# Minibinder variants against a Desulfovibrio DUF6088 protein

The target was a DUF6088 family protein from Desulfovibrio.

Target sequence: MKLIFRIRRSIARRKGSVVLTRDFSGFGSKAAVAKALRELVGSNVLCRLGYGVYGKLRFVGHLGRYALQRPFEGMAEEALRRLGVSCGPGRAQRAYLEGKTNQVPMTVAFEVGTRIRRKLGLGELKVSYERNRSHGTRHDRGLQP

Starting binder sequence: SREELRAAIEFLAEAARDPRQRRFAEDAWTLLAMSDDPDPSPSDRRFFRRFLEVYRPRLRERRRR

Co-folded model of the target and the binder:
């Protein structure tokens, strides 16, 4: 059975909406797996969220097109968890949820507990990271509000 | 209803002017497609809440007939 078919079947059987290149390390060489994943992006099985990070797509019959399996913010949160990053809603989202503004946030931003350098996004949209001031690794003695 | 939600999403998609607005509309289609999901994530719930707040006034305008 061709490598790409084995990978596609595995993706369909996995719960969750995000897969990583490393999830398939046992299927073949790193280069072969990467090539297969790029082909699956080209055929609308996956979308690329970042280096070695992919989101699952589904065909939505009544729309006649492919869409993410969950809203992008939820898919991005799942990706961060798969990368070992704890996260919560960012400042704009928190302000809206707490009723401190009536402006609906359209930005995908997360408060993160650890430093992350991974670039995640979809097309022109980028995921923003905000440090948790109460959990940062820096001492806050010099940063009085 | 599902028909009211579909009409609302079509309106948002037609009104979208930048990548963030287009993504918001696309995510609303995704949400409609996953409406039978029994266990949405916290982020999915936050998106749904935002969608309803953006859309609530337009739902009232279209609810008649």
């Amino acid at each position: 059975m061709k490598l790409i078919f084995r990978i596609r079947r595995s993706i369909a059987r996995r719960k969750g909406s995000v897969v990583l290149t490393r999830d398939f390390s046992g299927f073949g060489s790193k280069a072969a797996v990467a090539k297969a994943l790029r082909e699956l992006v080209g055929s609308n099985v996956l979308c690329r969220l970042g280096y070695g990070v992919y989101g699952k797509l589904r065909f939505v019959g009544h729309l006649g097109r492919y869409a993410l399996q969950r809203p992008f913010e939820g898919m991005a949160e799942e990706a961060l968890r798969r990368l070992g990053v704890s996260c919560g809603p960012g400042r704009a989202q928190r302000a809206y949820l707490e009723g401190k503004t009536n402006q609906v946030p359209m930005t995908v931003a997360f408060e993160v507990g650890t430093r992350i350098r991974r670039k995640l996004g979809l097309g022109e949209l980028k995921v923003s990271y905000e440090r948790n001031r109460s959990h940062g690794t820096r001492h806050d003695r010099g940063l009085q509000p | 209803s599902r028909e009211e939600l579909r009409a609302a999403i079509e309106f948002l998609a037609e009104a979208a002017r930048d990548p963030r607005q287009r993504r918001f509309a696309e995510d609303a289609w995704t949400l409609l497609a996953m409406s039978d999901d029994p266990d949405p994530s916290p982020s999915d719930r936050r998106f749904f809440r935002r969608f309803l707040e953006v859309y609530r006034p337009r739902l009232r305008e279209r609810r008649r007939r």

All structures and outcomes below were predicted by a structural model, and although plausible, none was checked by experiment.

## Polar contacts on binder helices 2 and 3

The first variant put D27L and E53I into the starting binder, and predicted affinity fell sharply. Binder Asp27, on helix 2, had rested against target Pro71 and Phe72 and hydrogen-bonded to the Phe72 backbone, while Glu53, on helix 3, had touched target Tyr96. Leucine is close to aspartate in shape but cannot accept that bond, which was a plausible cause. The variant had no reliable pose to inspect, and the starting design remained the parent sequence, the one on which further variants were built.

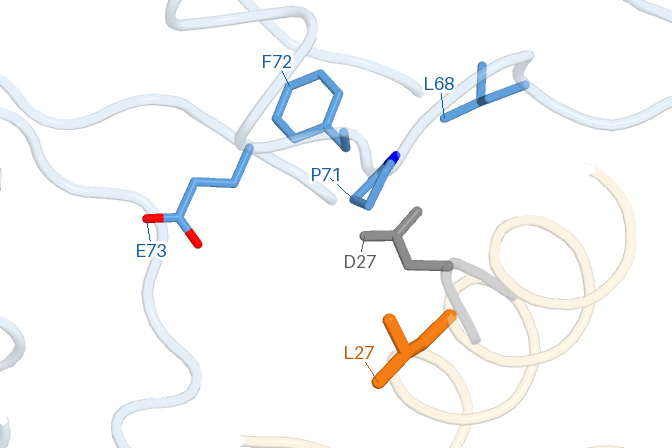
D27L near target Pro71 and Phe72, with the old side chain gray, the new one orange and target residues blue. The close-ups each come from a single predicted structure, whose polar contacts are dashed; a bond that most other predictions lack is treated as absent in the text.

With P19L, R46F and V54F, the modelled interaction became much weaker. Binder Pro19 had met target Glu124, Val54 had met target Val104, and Arg46 had formed a salt bridge with target Glu77. Phenylalanine at 46 offered no charge to that acid, although the other substitutions may also have fitted poorly.

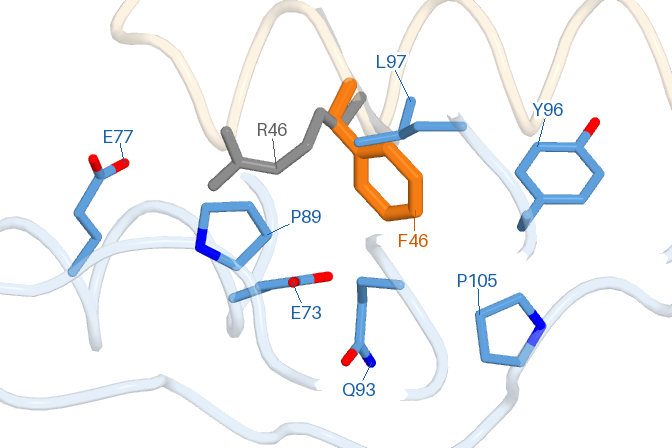
R46F among target Glu73, Glu77, Pro89 and Gln93.

Next came E26S, S41E and S43K, which lowered predicted affinity. Binder Glu26 had paired with target Arg65, Ser43 had hydrogen-bonded to target Glu77, and Ser41, in the loop between helices 2 and 3, had only grazed target Arg70. Serine at 26 could not keep the salt bridge, and the new charges evidently did not compensate. Where they pointed was uncertain.

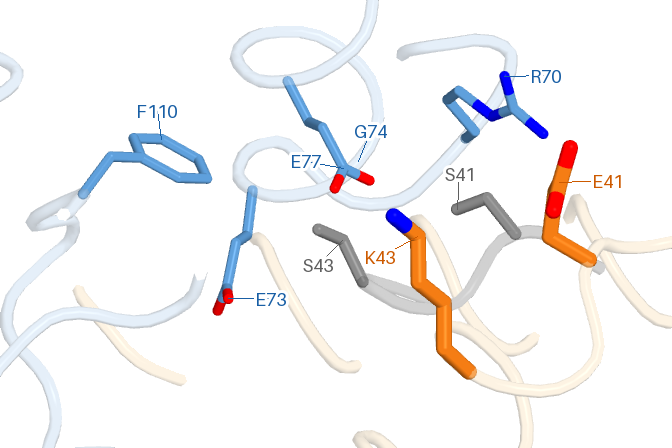
S43K and S41E near target Arg70 and Glu77, with the variant overlaid on the parent's pose.

The pair T30V and F47W left predicted affinity essentially unchanged. Binder Thr30 had hydrogen-bonded to the backbone of target Leu68; valine, similar in shape but lacking the hydroxyl, lay against target Leu68, Gln69 and Arg70. Trp47 touched target Pro71, as Phe47 had. Elsewhere, binder Glu26 reached target Leu63 and Leu31 reached target Pro71, while Arg50 lost its packing against target Gln93. Gains and losses apparently balanced, and the parent sequence was kept.

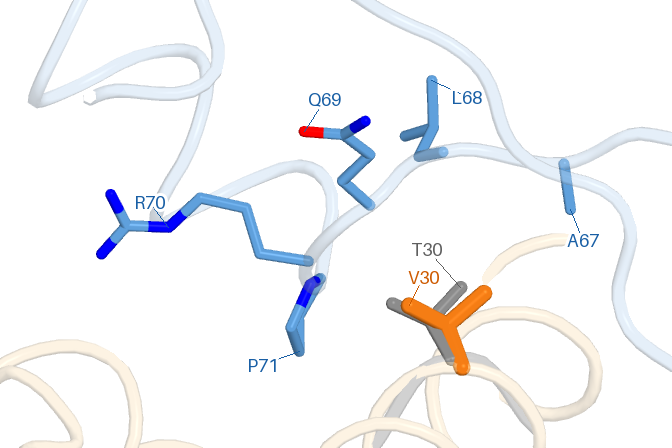
T30V beside target Leu68, Gln69 and Arg70.

Predicted affinity fell with D27E and R49H. Glutamate preserved the charge of binder Asp27, but its extra methylene may have misplaced the carboxylate relative to the target Phe72 backbone. Histidine also shortened the side chain at binder position 49, where arginine had leaned on target Leu97. Either could have been responsible.

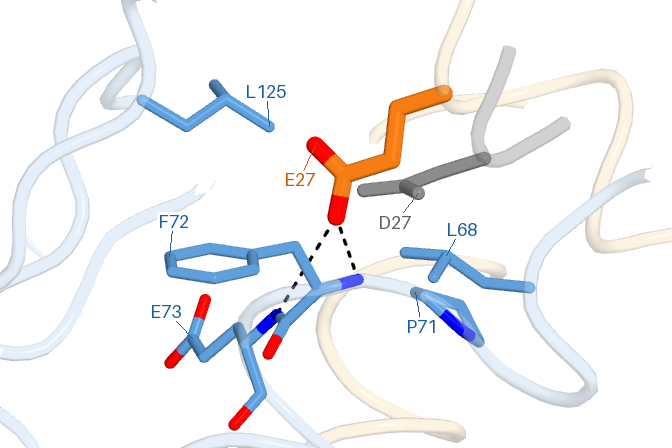
D27E near target Pro71, Phe72 and Glu73.

When T30V was combined with D44W, the modelled interaction got weaker. Binder Asp44, early in helix 3, had formed a salt bridge with target Arg70, which Thr30 also touched. Since Val30 had been tolerated alongside Trp47, suspicion fell on the exchange of that small acid for a bulky neutral ring, though D44W was not tested alone.

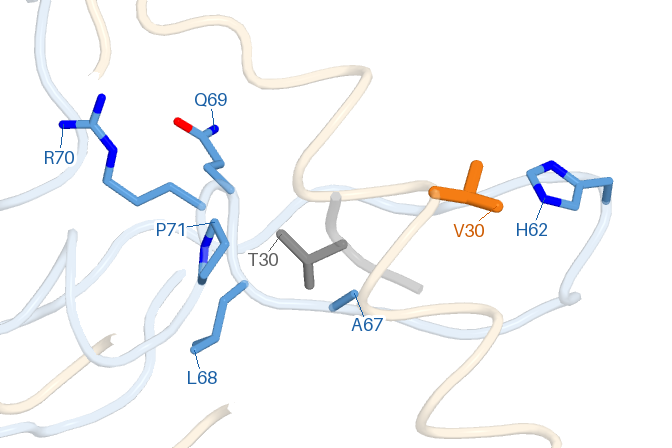
T30V near target Leu68 and Arg70, with the variant superimposed on the parent's pose.

## The surface around target Phe72 and Leu125

A variant carrying E26N, D27H and R46A showed a large fall in predicted affinity. In the parent, these binder positions had engaged target Arg65, the Phe72 backbone and Glu77, respectively. All the replacements were neutral or mostly so, and they probably stripped complementary charge from both contacting helices at once.

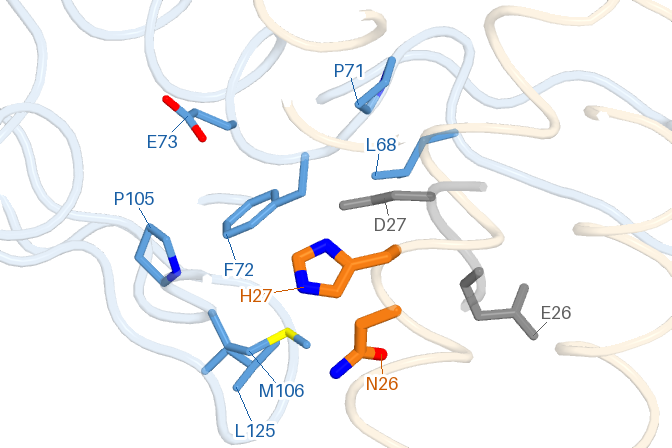
D27H and E26N near target Pro71 and Phe72, with the variant placed in the parent's pose.

R23H with E26H made the modelled interaction far weaker. Binder Arg23 had stretched across target Phe72, Leu122 and Leu125, a reminder that arginine's long chain can serve as a packing surface. Histidine probably lacked the reach for this hydrophobic patch, and at position 26 it could not replace the acid facing target Arg65.

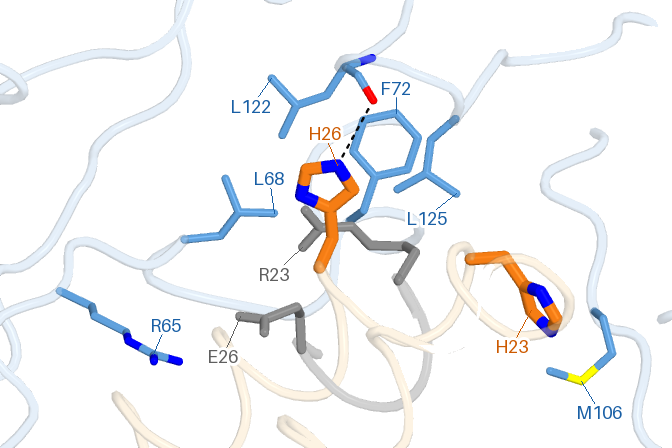
R23H and E26H with target Arg65, Phe72, Leu122 and Leu125.

After D27P and R50H, predicted affinity dropped steeply. Proline removed the carboxylate that bound the target Phe72 backbone and, having no amide hydrogen, may have distorted helix 2. Binder Arg50 had also been well connected, with a salt bridge to target Glu73, a hydrogen bond to Gln93 and packing against Val104 and Pro105. Histidine was unlikely to span all of that.

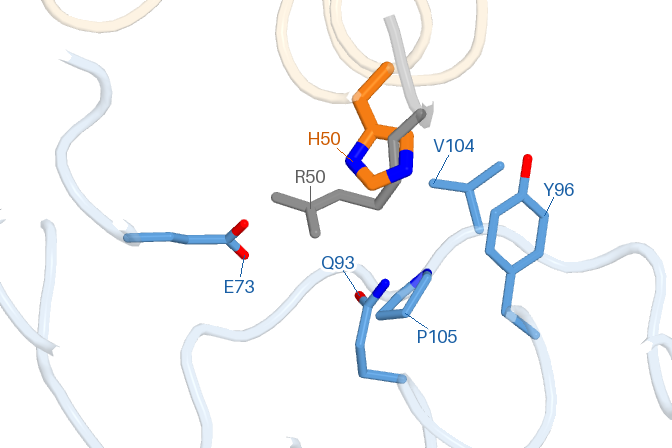
R50H among target Glu73, Gln93, Val104 and Pro105.

The substitutions R6E, R20A and R23N greatly weakened the modelled interaction. Binder Arg6, on helix 1, had only brushed target His62, whereas Arg20 had covered target Met106 and Leu125, next to the patch under Arg23. Shortening both helix 2 arginines probably uncovered this nonpolar surface, although the binder's net charge also shifted considerably.

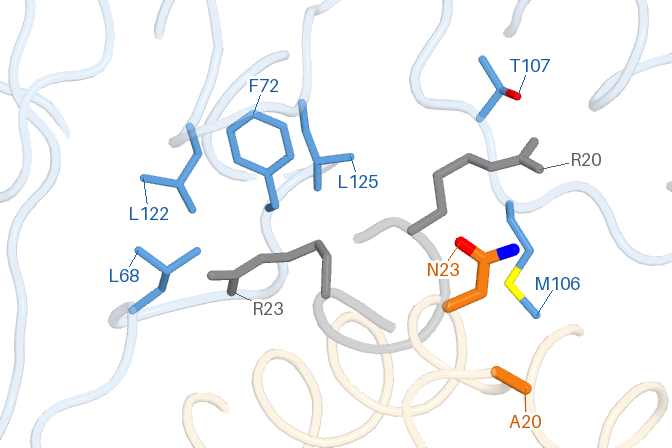
R23N and R20A near target Phe72, Met106 and Leu125, with the variant overlaid on the parent's pose.

Predicted affinity went down with R23K and W29M. Lysine kept the charge and much of the length of binder Arg23, but not its flat guanidinium group, which may have mattered near target Phe72. Methionine offered target Leu63 a narrower, more flexible surface than Trp29 had. No dependable pose emerged to separate these explanations.

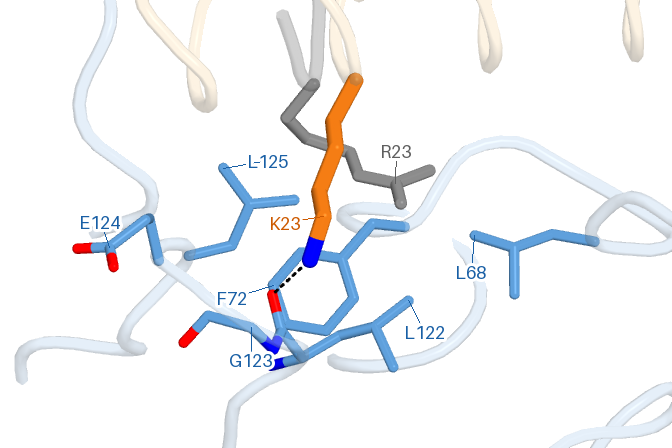
R23K beside target Phe72, Leu122 and Leu125.

## The end of helix 2 and the target's strands

A33L together with S41E gave a weaker modelled interaction. Binder Ala33 had sat against target Val60, with its backbone hydrogen-bonded to target Arg58. So close an approach may have left no room for leucine. Glu41, replacing a serine at the edge of target Arg70, had also appeared in an earlier weakened variant and could not be excluded.

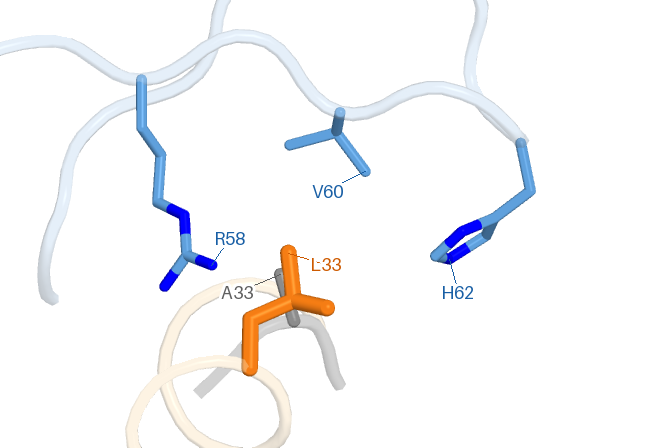
A33L near target Arg58, Val60 and His62.

The next variant joined T30V to R58L, and predicted affinity rose. Binder Val30 gave up threonine's bond to the target Leu68 backbone, but packed against Leu68 and Arg70 and hydrogen-bonded through its own backbone to target Arg58. Binder Arg6 gained a hydrogen bond to target His62, Glu26 touched target Leu63, and Arg50 lost its packing on target Gln93.

The binder's own position 58 made no persistent target contact as either arginine or leucine. Any contribution from it was presumably indirect, perhaps through the stability of helix 3, and the contacts did not settle which substitution mattered. Both entered the parent sequence.

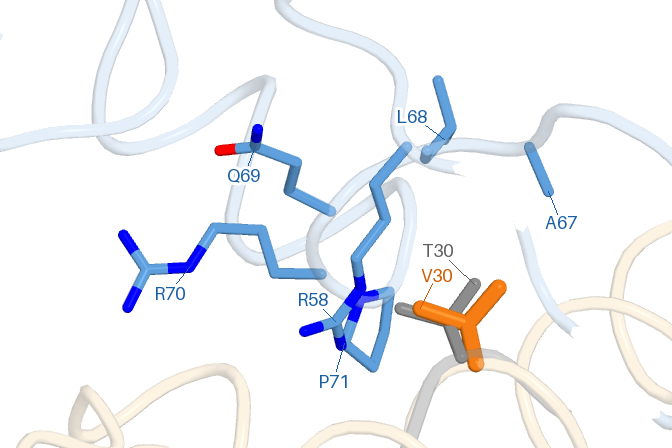
T30V with target Arg58, Leu68 and Arg70.

## Helix 3 and the loop before it

On this new parent, L31N and R46H caused a steep fall in predicted affinity. Binder Leu31 had rested on target Pro71, and Arg46 had combined its salt bridge to target Glu77 with packing against Pro89 and Gln93. Polar asparagine was probably a poor partner for the proline ring, and histidine lacked arginine's reach and dependable charge.

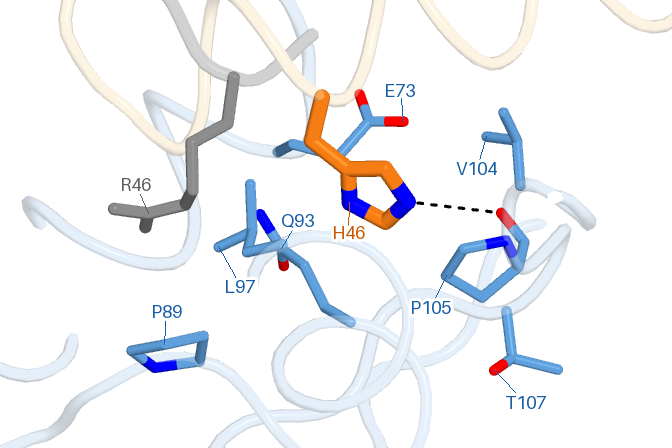
R46H near target Glu73, Pro89 and Gln93.

With A13R, S43A and E53H, the modelled interaction got stronger. Where binder Glu53 had simply touched target Tyr96, histidine also hydrogen-bonded to it and reached target Asn102 and Val104, as suits a ring that is both flat and polar. Ala43 stayed against target Glu73 and Glu77 and bonded to the latter through its backbone, so the serine hydroxyl seemed dispensable.

Binder Arg13, replacing an alanine with no lasting contact, came close to the like charge of target Arg65, and the recently gained contacts with target His62 and Leu63 disappeared. His53 offered the most obvious explanation for the rise but was not tested alone. All three substitutions were carried forward.

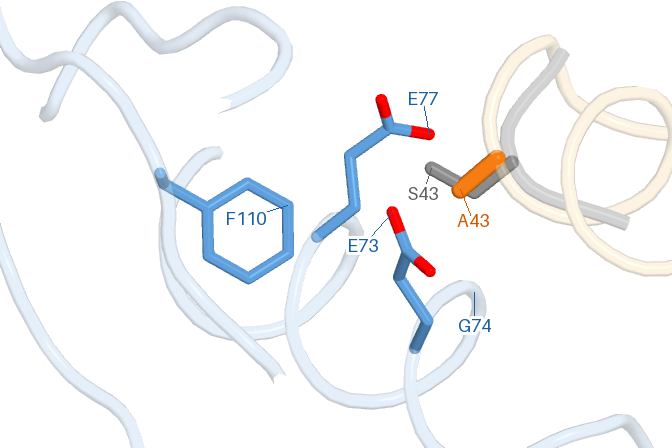
S43A beside target Glu73, Gly74 and Glu77.

Introducing R13F, R49Y and R50L lowered predicted affinity. Binder Phe13 removed the charge near target Arg65 and touched target Leu63, while Tyr49 met target Tyr96 rather than Leu97. Leu50 kept arginine's packing on target Tyr96, Val104 and Pro105, but lost the salt bridge to Glu73 and the hydrogen bond to the Pro105 backbone. Elsewhere, binder Glu26 regained target Leu63, Val30 left target Pro71, and Arg46 lost a hydrogen bond to target Gln93. The polar losses probably outweighed the new packing, and the parent sequence stood.

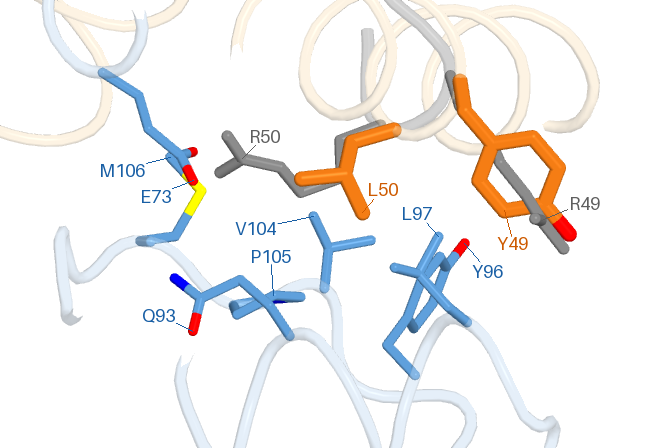
R50L and R49Y among target Glu73, Tyr96, Leu97 and Pro105.

The modelled interaction became much weaker with R23N and D27Q. Binder Arg23 and Asp27 had converged on target Phe72 from successive turns of helix 2. Asparagine was probably too short to cover the neighbouring target leucines, and glutamine, longer than aspartate and uncharged, may have matched the backbone site poorly.

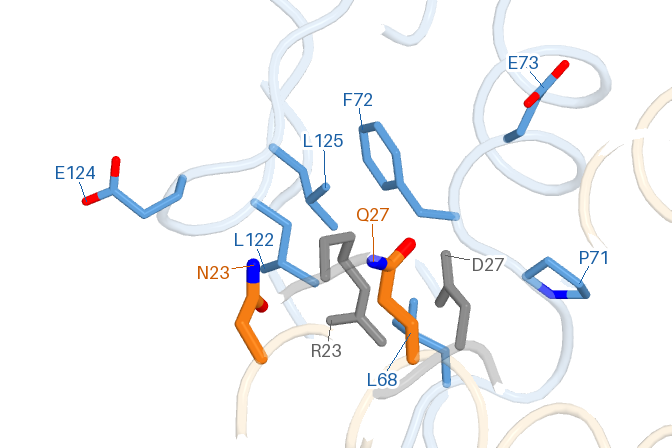
D27Q and R23N around target Pro71, Phe72 and Leu125.

M34G and P57R raised predicted affinity. In the binder's loop, Met34 had lain against target Arg70; glycine instead made a backbone hydrogen bond to target Arg58, perhaps helped by its conformational freedom. Binder Pro57 had made no lasting contact, whereas arginine reached the backbone of target Asn102 and hydrogen-bonded to it. Removing proline may also have regularised helix 3. Although Val30 lost its contact with target Pro71, both substitutions were kept, their separate contributions unknown.

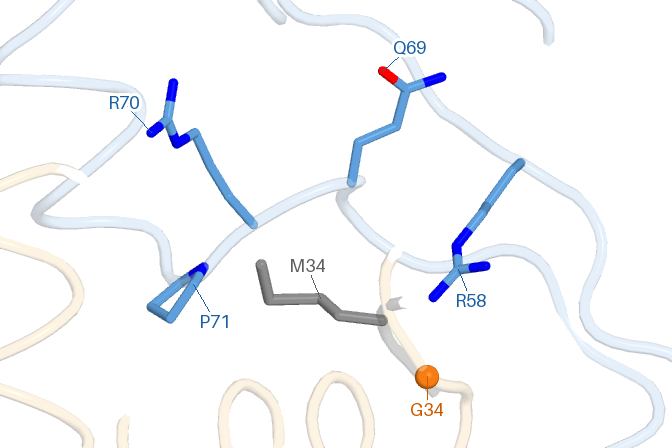
M34G near target Arg58 and Arg70.

## The interface as a whole

That variant was the best of the run, with predicted affinity far above that of the starting design. It carried A13R, T30V, M34G, S43A, E53H, P57R and R58L, and its interface was modelled with confidence.

Final binder sequence: SREELRAAIEFLREAARDPRQRRFAEDAWVLLAGSDDPDPSPADRRFFRRFLHVYRRLLRERRRR

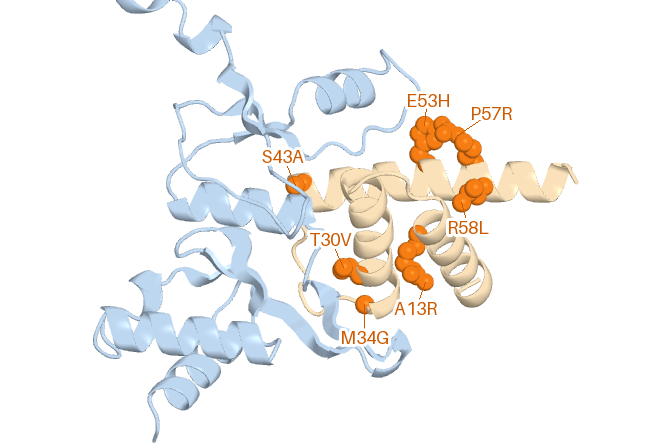
The final complex, with the target pale blue, the binder pale orange and side chains that differ from the start as orange spheres.

On binder helix 2, the predictions favored a short acid at 27 for the target Phe72 backbone, long arginines at 20 and 23 over target Met106, Phe72 and Leu125, and an acid at 26 facing target Arg65. Nonpolar Trp29, Val30 and a small Ala33 continued the surface, followed by a glycine whose backbone met target Arg58.

On helix 3, they favored an acid at 44 for target Arg70 and arginines at 46 and 50 for the acidic patch of target Glu73 and Glu77. A small residue served at 43 and an aromatic one at 47, against target Pro71. Farther along, a polar ring at 53 and a long hydrogen-bond donor at 57 engaged target Tyr96 and Asn102.

The changes to avoid were replacing binder Asp27, shortening the interface arginines, removing the acids at 26 and 44, and possibly adding bulk at 33. Every variant that altered position 23, 26, 27, 46 or 50 lost predicted affinity, although substitutions always came in groups, so individual blame remained an inference. The predictions favored keeping that charged core intact while adjusting packing and hydrogen bonds around its edges.